# Exploring a nanobody interface with a bacterial DUF1330 domain-containing protein

Target sequence: MAKAYVVAMLKINDAQAMGPYMTAVETTVTDHGGRYLVRGGAQHYTEGDPNPVAVVLEFPDSDSAIEWKSSGAYQEILPFRLDNSEGPLVICDGV

Starting nanobody: QVQLVESGGGSVQAGGSLRLSCAASGNDISRYDVGWFRQAPGKEREGVAALGSKSGSTYYADSVKGRFTVSLDNAKNTVYLQMNSLKPEDTALYYCAAAAGISRNQILRARLYYYWGQGTQVTVSA

Predicted complex (target, then binder):
Amino acid sequence: MAKAYVVAMLKINDAQAMGPYMTAVETTVTDHGGRYLVRGGAQHYTEGDPNPVAVVLEFPDSDSAIEWKSSGAYQEILPFRLDNSEGPLVICDGV
Amino acid sequence: QVQLVESGGGSVQAGGSLRLSCAASGNDISRYDVGWFRQAPGKEREGVAALGSKSGSTYYADSVKGRFTVSLDNAKNTVYLQMNSLKPEDTALYYCAAAAGISRNQILRARLYYYWGQGTQVTVSA
């Protein structure tokens, strides 16, 4: 079964206001079997003028990623990210 | 953090109208994507209408398009589903649901919603 990935390219507009999200998000991810592969690491090459913060999460399967996205723990902190950052996010299958 | 209570269900003859209400408490409902879902006995739950939080845009399943309208009253913290030209096949238990961060192409996907009401019955007789 293919693993699933959350891939995001974010611009943080208010880092202090993101605090509650940043403090809690990793636990929500690990509670659903996920882990960070990229969390704002240096960007060594870019095309298309991407947002400065790259995020990649890995989950055991797409069901786990969807359950995470819709979980109570995540939904309660998600507004802190949505209100204080912008950029695309996708959940997709790996190879 | 948001609680949802549906109301406005009931019995009506085919061709009639009903307005369902989804009253929210605990948080501002306008911050969430809100969907209306229905489930008839022996069938899977299906999305019928939704309102996107960021765009304010409305979305409808093909089976209700032109007959149902979703709207928001910010002052009352309430989302409505106006159902016109009702048919017997609209008979179902209707739920409202809310979640943040749902993209428009998936806004009728029940799996993406976290907050749910307990439902209100709509019965349409021939």
């Amino acid at each position: 079964m293919a693993k699933a990935y959350v891939v995001a390219m974010l611009k943080i507009n208010d880092a202090q206001a993101m605090g509650p999200y940043m403090t809690a998000v990793e636990t929500t991810v690990t509670d659903h079997g996920g882990r960070y592969l990229v969390r704002g690491g240096a960007q060594h090459y870019t095309e298309g003028d991407p947002n400065p913060v790259a995020v990649v999460l890995e989950f055991p399967d797409s069901d786990s990623a969807i359950e995470w996205k819709s979980s109570g723990a995540y939904q309660e902190i998600l507004p802190f990210r949505l209100d204080n950052s912008e950029g695309p996010l996708v959940i997709c299958d790996g190879v | 953090q948001v609680q949802l209570v549906e109301s406005g269900g009931g019995s009506v003859q085919a061709g009639g109208s009903l307005r369902l209400s989804c009253a929210a408490s605990g948080n501002d409902i306008s911050r969430y994507d809100v969907g209306w879902f229905r489930q008839a006995p022996g069938k899977e739950r299906e999305g019928v209408a939704a309102l996107g939080s960021k765009s304010g845009s409305t979305y409808y399943a093909d089976s209700v398009k032109g007959r149902f309208t979703v709207s928001l009253d910010n002052a009352k913290n309430t989302v409505y589903l106006q159902m016109n030209s009702l048919k017997p096949e609209d008979t179902a238990l209707y739920y409202c649901a809310a979640a943040a961060g749902i993209s428009r192409n998936q806004i009728l996907r029940a799996r993406l919603y976290y907050y749910w009401g307990q439902g209100t019955q709509v019965t349409v007789s021939a």

The site is a mostly helical stretch of the target from Asp63 to Asp83, with acidic residues at both ends and a mix of polar and hydrophobic ones between. The nanobody reaches it mainly through CDR3, with a further contact from CDR1. Numbering is sequential along each chain and follows no antibody scheme.

All structures and binding effects here are computed estimates, which only experiments could confirm. Each candidate is compared with the parent sequence, meaning the best design up to that point.

## CDR3 along the middle of the site

What happens when CDR3 carries the mutation tyrosine 114 to phenylalanine?

Result: Predicted binding is weaker. Tyr114 lies against target Ser70, Ser71, Gly72 and Gln75. Its hydroxyl may suit this polar surface, but the candidate cannot be placed reliably, so no new contacts are available to test that idea.

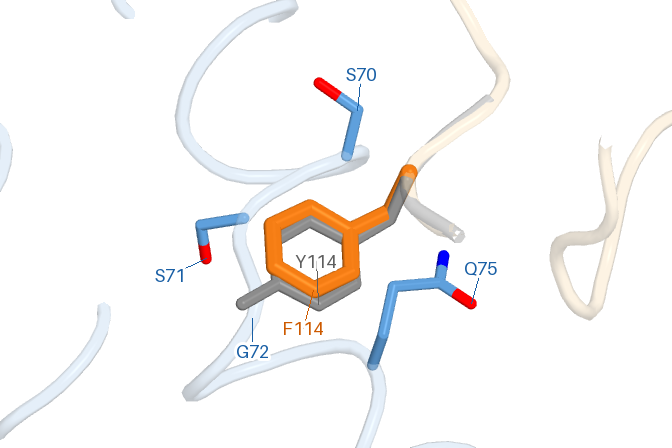
Tyrosine 114 to phenylalanine near target Ser70, Ser71, Gly72 and Gln75, with the old side chain gray, the new one orange and target residues blue. The close-ups each come from a single predicted structure, whose polar contacts are dashed; the description keeps to bonds found in a majority of the models.

How do alanine 99 to serine and alanine 100 to tyrosine, both in CDR3, fare together?

Result: The pair is computed to be strongly favorable and enters the parent sequence. Position 99 only grazes target Gln75 before and after. Tyr100 keeps alanine's backbone hydrogen bond to Gln75 and its contact with target Leu78, while adding packing against Gln75 and Pro79. A ring covering this partly hydrophobic patch plausibly explains the gain, although neither mutation is tested alone.

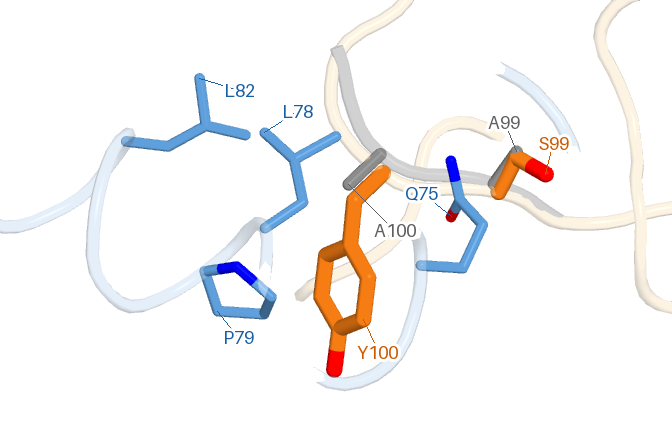
Alanine 99 to serine and alanine 100 to tyrosine near target Gln75, Leu78, Pro79 and Leu82.

What does tyrosine 114 to leucine do?

Result: The mutation is computed to be unfavorable. Leucine still covers target Ser70, Ser71 and Gly72 and also reaches Gln75, but binder Arg111 loses its backbone hydrogen bond to Ser70. A branched, nonpolar side chain may fit poorly here and disturb the neighboring loop.

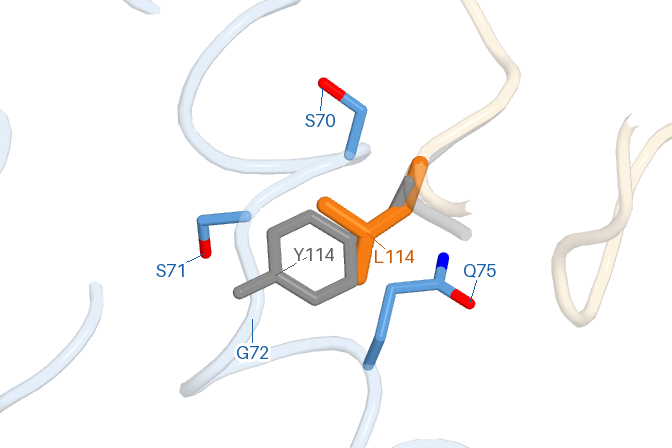
Tyrosine 114 to leucine beside target Ser70, Ser71, Gly72 and Gln75.

## CDR1 and CDR3 across the helices

What follows from arginine 31 to leucine in CDR1?

Result: Predicted binding is much weaker. Arg31 forms a salt bridge with target Asp83, whereas leucine finds no lasting contact. Losing the charge pair is the likely cost.

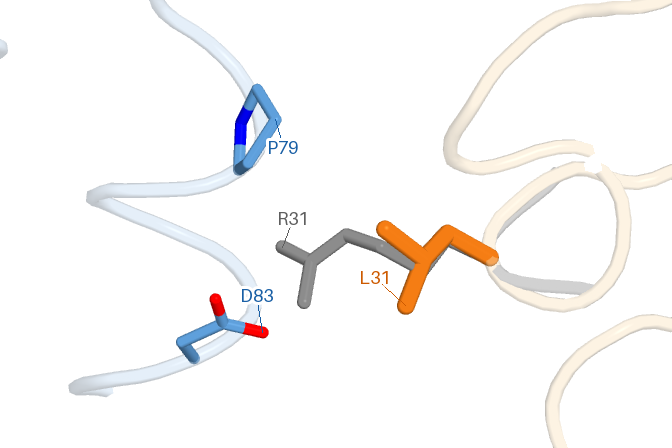
Arginine 31 to leucine near target Pro79 and Asp83.

What if CDR3 combines glycine 101 to glutamate with arginine 111 to lysine?

Result: This combination is computed to be strongly unfavorable. Lys111 preserves arginine's salt bridge to target Asp63, contact with Ile66 and backbone hydrogen bond to Ser70. Glu101 keeps the backbone bond to target Lys69, and both it and binder Tyr100 now touch target Leu82. These contacts do not explain the loss, and neither mutation can be singled out.

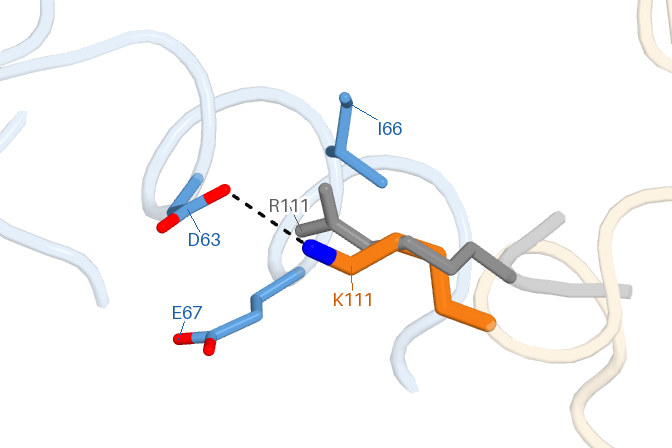
Arginine 111 to lysine beside target Asp63, Ile66 and Glu67.

How does leucine 112 to glutamate, also in CDR3, compare?

Result: Predicted binding is far weaker. The residue trades hydrophobic contact with target Ile66 for a salt bridge to Lys69. The new pairing probably cannot repay the lost packing and the cost of drawing a charge out of water.

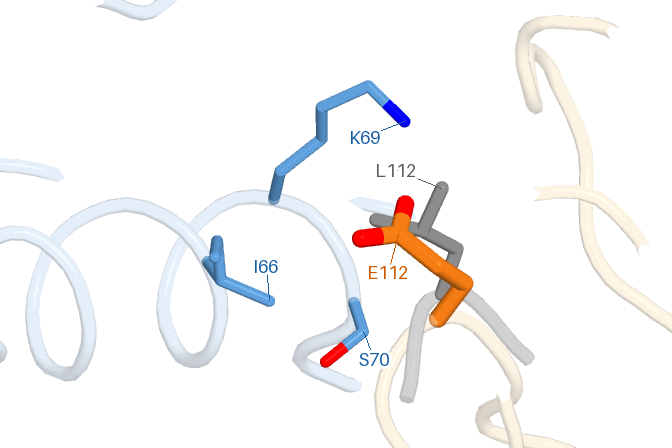
Leucine 112 to glutamate near target Ile66, Lys69 and Ser70.

What is the effect of glycine 101 to leucine?

Result: It is computed to be strongly unfavorable. The backbone hydrogen bond to target Lys69 survives and contact with Leu82 is added, so the contacts give no reason. Since the glutamate candidate also fares poorly, the loop may depend on glycine's small size or backbone freedom.

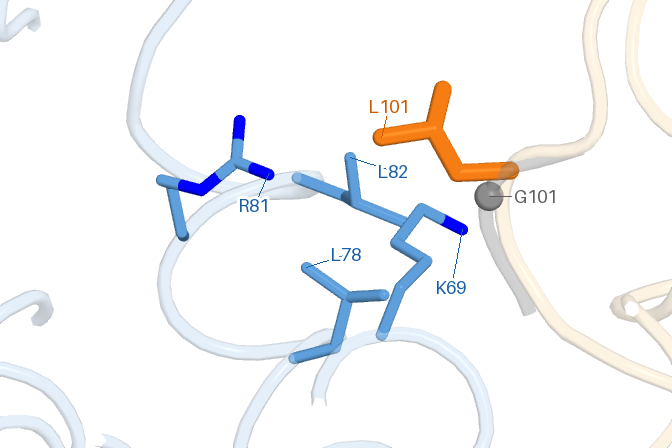
Glycine 101 to leucine among target Lys69, Leu78, Arg81 and Leu82.

What happens with tyrosine 100 to alanine plus leucine 112 to phenylalanine?

Result: Together they make predicted binding much weaker. Ala100 retains the backbone bond to target Gln75 and contact with Leu78, but gives up packing against Gln75 and Pro79. Phe112 meets target Ile66 as leucine does, while binder Arg111 loses its backbone bond to target Ser70. Either mutation could contribute.

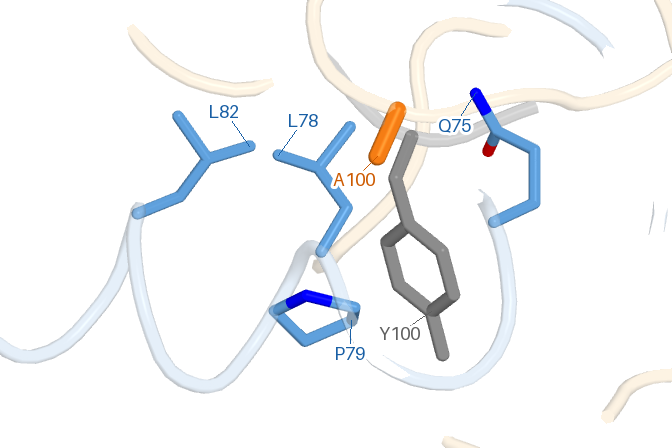
Tyrosine 100 to alanine near target Gln75, Leu78, Pro79 and Leu82.

How does tyrosine 100 to asparagine fare alongside tyrosine 114 to leucine?

Result: The candidate is computed to be strongly unfavorable. It removes one ring from target Gln75, Leu78 and Pro79 and another from Ser70, Ser71 and Gly72. Its placement is too uncertain to assign new contacts. Leu114 is already unfavorable alone, which leaves asparagine's share unclear.

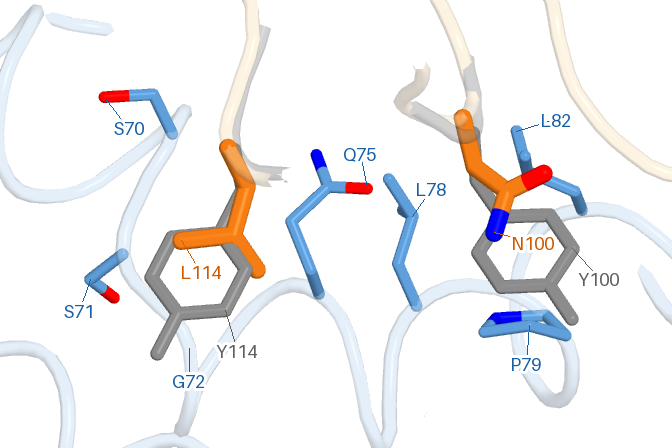
Tyrosine 100 to asparagine and tyrosine 114 to leucine near target Ser70, Gly72, Gln75, Leu78 and Pro79.

What does arginine 31 to lysine do in CDR1?

Result: Predicted binding is weaker. Although still positive, lysine loses the salt bridge to target Asp83 and settles on no other partner. Arginine's longer reach and forked tip may be needed. The penalty is smaller than with leucine, perhaps because some attraction remains at a distance.

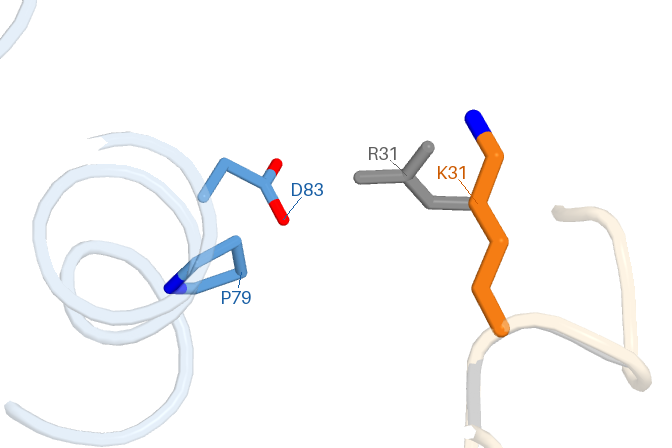
Arginine 31 to lysine near target Pro79 and Asp83.

What comes of pairing tyrosine 100 to glutamine with arginine 111 to tyrosine?

Result: The pair is computed to be strongly unfavorable. It removes both the ring that covers target Leu78 and Pro79 and the charge that pairs with Asp63. No dependable bound arrangement emerges, so their separate effects cannot be traced.

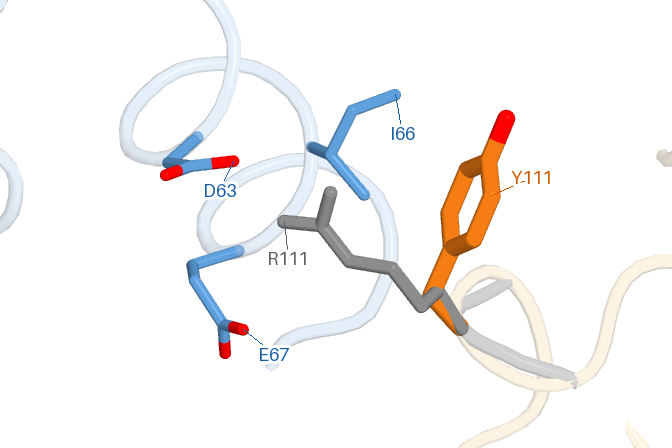
Arginine 111 to tyrosine near target Asp63, Ile66 and Glu67, with the candidate laid onto the parent's pose.

And what of arginine 111 to tyrosine alone?

Result: Predicted binding is again much weaker. Tyrosine still rests against target Ile66, but the salt bridge to Asp63 and backbone bond to Ser70 disappear. Hydrophobic contact alone seems insufficient at this acidic end of the site.

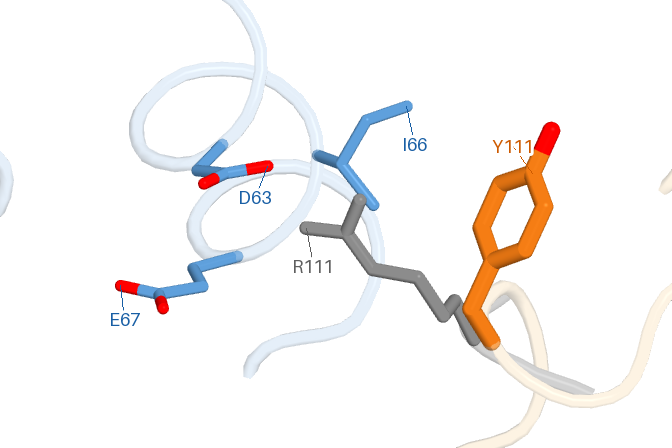
Arginine 111 to tyrosine beside target Asp63, Ile66 and Glu67.

## CDR3 around target Gln75

What happens with tyrosine 115 to tryptophan in CDR3?

Result: Predicted binding is stronger, and Trp115 joins Ser99 and Tyr100 in the parent sequence. Tyr115 only brushes target Glu76, whereas tryptophan lies against Gln75. Its larger ring system probably reaches surface that tyrosine leaves uncovered.

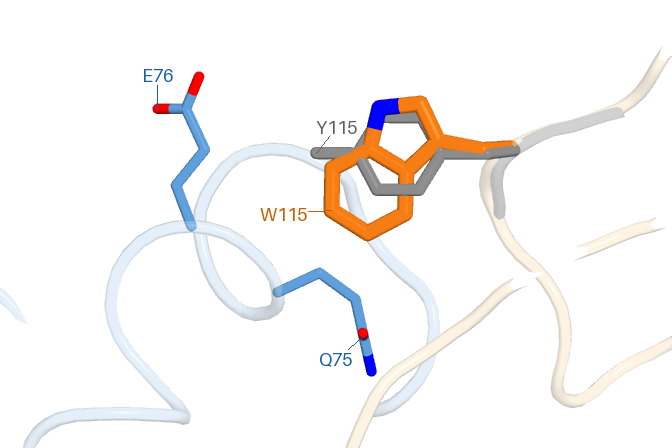
Tyrosine 115 to tryptophan near target Gln75 and Glu76.

How does tyrosine 100 to arginine compare?

Result: The mutation is computed to be unfavorable. Arginine keeps the backbone bond to target Gln75 and contact with Pro79, and gains a salt bridge to Asp83. However, packing against Gln75 and Leu78 is lost. As at binder position 112, a new charge pair appears to be worth less than the packing it replaces.

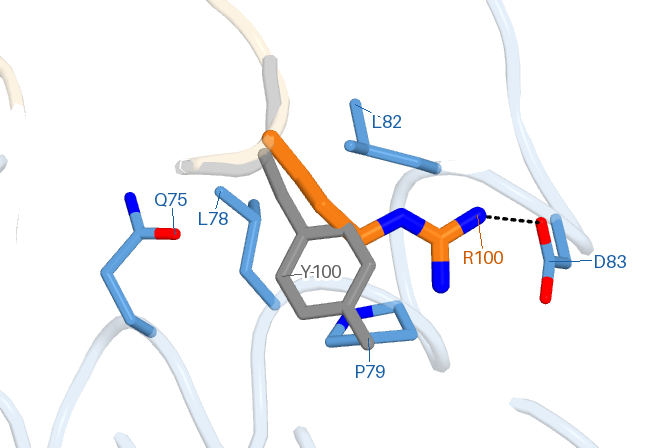
Tyrosine 100 to arginine near target Gln75, Leu78, Pro79 and Asp83.

What about tyrosine 100 to tryptophan?

Result: Predicted binding is far weaker. Tryptophan keeps tyrosine's contacts and adds hydrogen bonds to target Lys69 and the Gln75 backbone, while binder Ser99 also bonds to Gln75. These contacts do not account for the outcome. The bulkier ring might strain the fit, but that is conjecture.

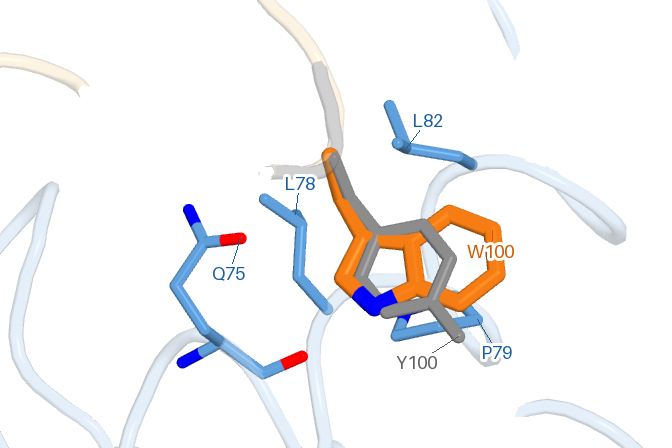
Tyrosine 100 to tryptophan beside target Gln75, Leu78, Pro79 and Leu82.

What is the effect of tyrosine 114 to histidine?

Result: It is computed to be favorable and is carried forward. Where tyrosine simply rests on target Ser70, Ser71 and Gly72, histidine hydrogen bonds to the backbone of Ser70 and Gly72 while staying against Ser71 and Gly72. A compact polar ring seems to suit this surface, consistent with the weaker predictions for nonpolar phenylalanine and leucine.

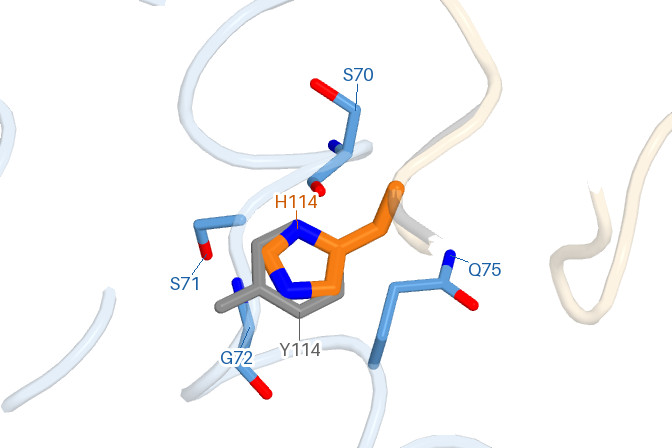
Tyrosine 114 to histidine near target Ser70, Ser71, Gly72 and Gln75.

## The whole interface

The best design combines alanine 99 to serine, alanine 100 to tyrosine, tyrosine 114 to histidine and tyrosine 115 to tryptophan. Its predicted binding is much stronger than the starting nanobody's, and its interface is modelled with confidence.

Final sequence: QVQLVESGGGSVQAGGSLRLSCAASGNDISRYDVGWFRQAPGKEREGVAALGSKSGSTYYADSVKGRFTVSLDNAKNTVYLQMNSLKPEDTALYYCAASYGISRNQILRARLYHWWGQGTQVTVSA

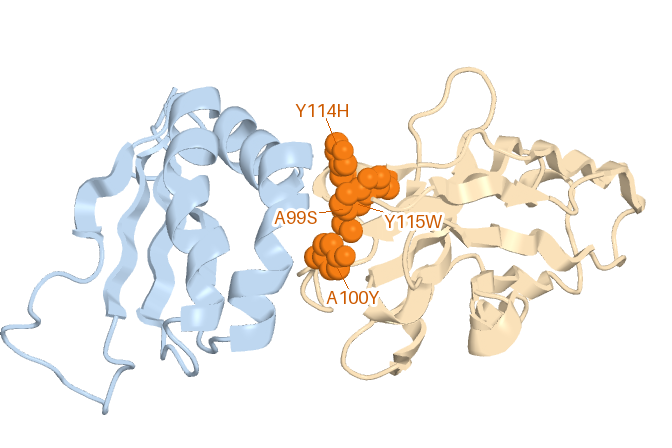
The final complex, with the target pale blue, the binder pale orange and side chains that differ from the start as orange spheres.

The predictions favor a binder arginine at each acidic end of the site: Arg31 for target Asp83, and Arg111 for target Asp63 and, in the final design, Glu67. Between them, they favor hydrophobic Leu112 against target Ile66, and Tyr100, accompanied by Ser99, across target Gln75, Leu78 and Pro79. Binder position 101 does best as glycine, position 114 as a polar ring that bonds to the target backbone, and position 115 as a broad aromatic against target Gln75.

They argue against replacing either arginine, adding bulk at 101, enlarging the ring at 100 or making 114 nonpolar. They also disfavor trading packing for a salt bridge at 100 or 112. On this target, additional contacts do not by themselves mean stronger predicted binding.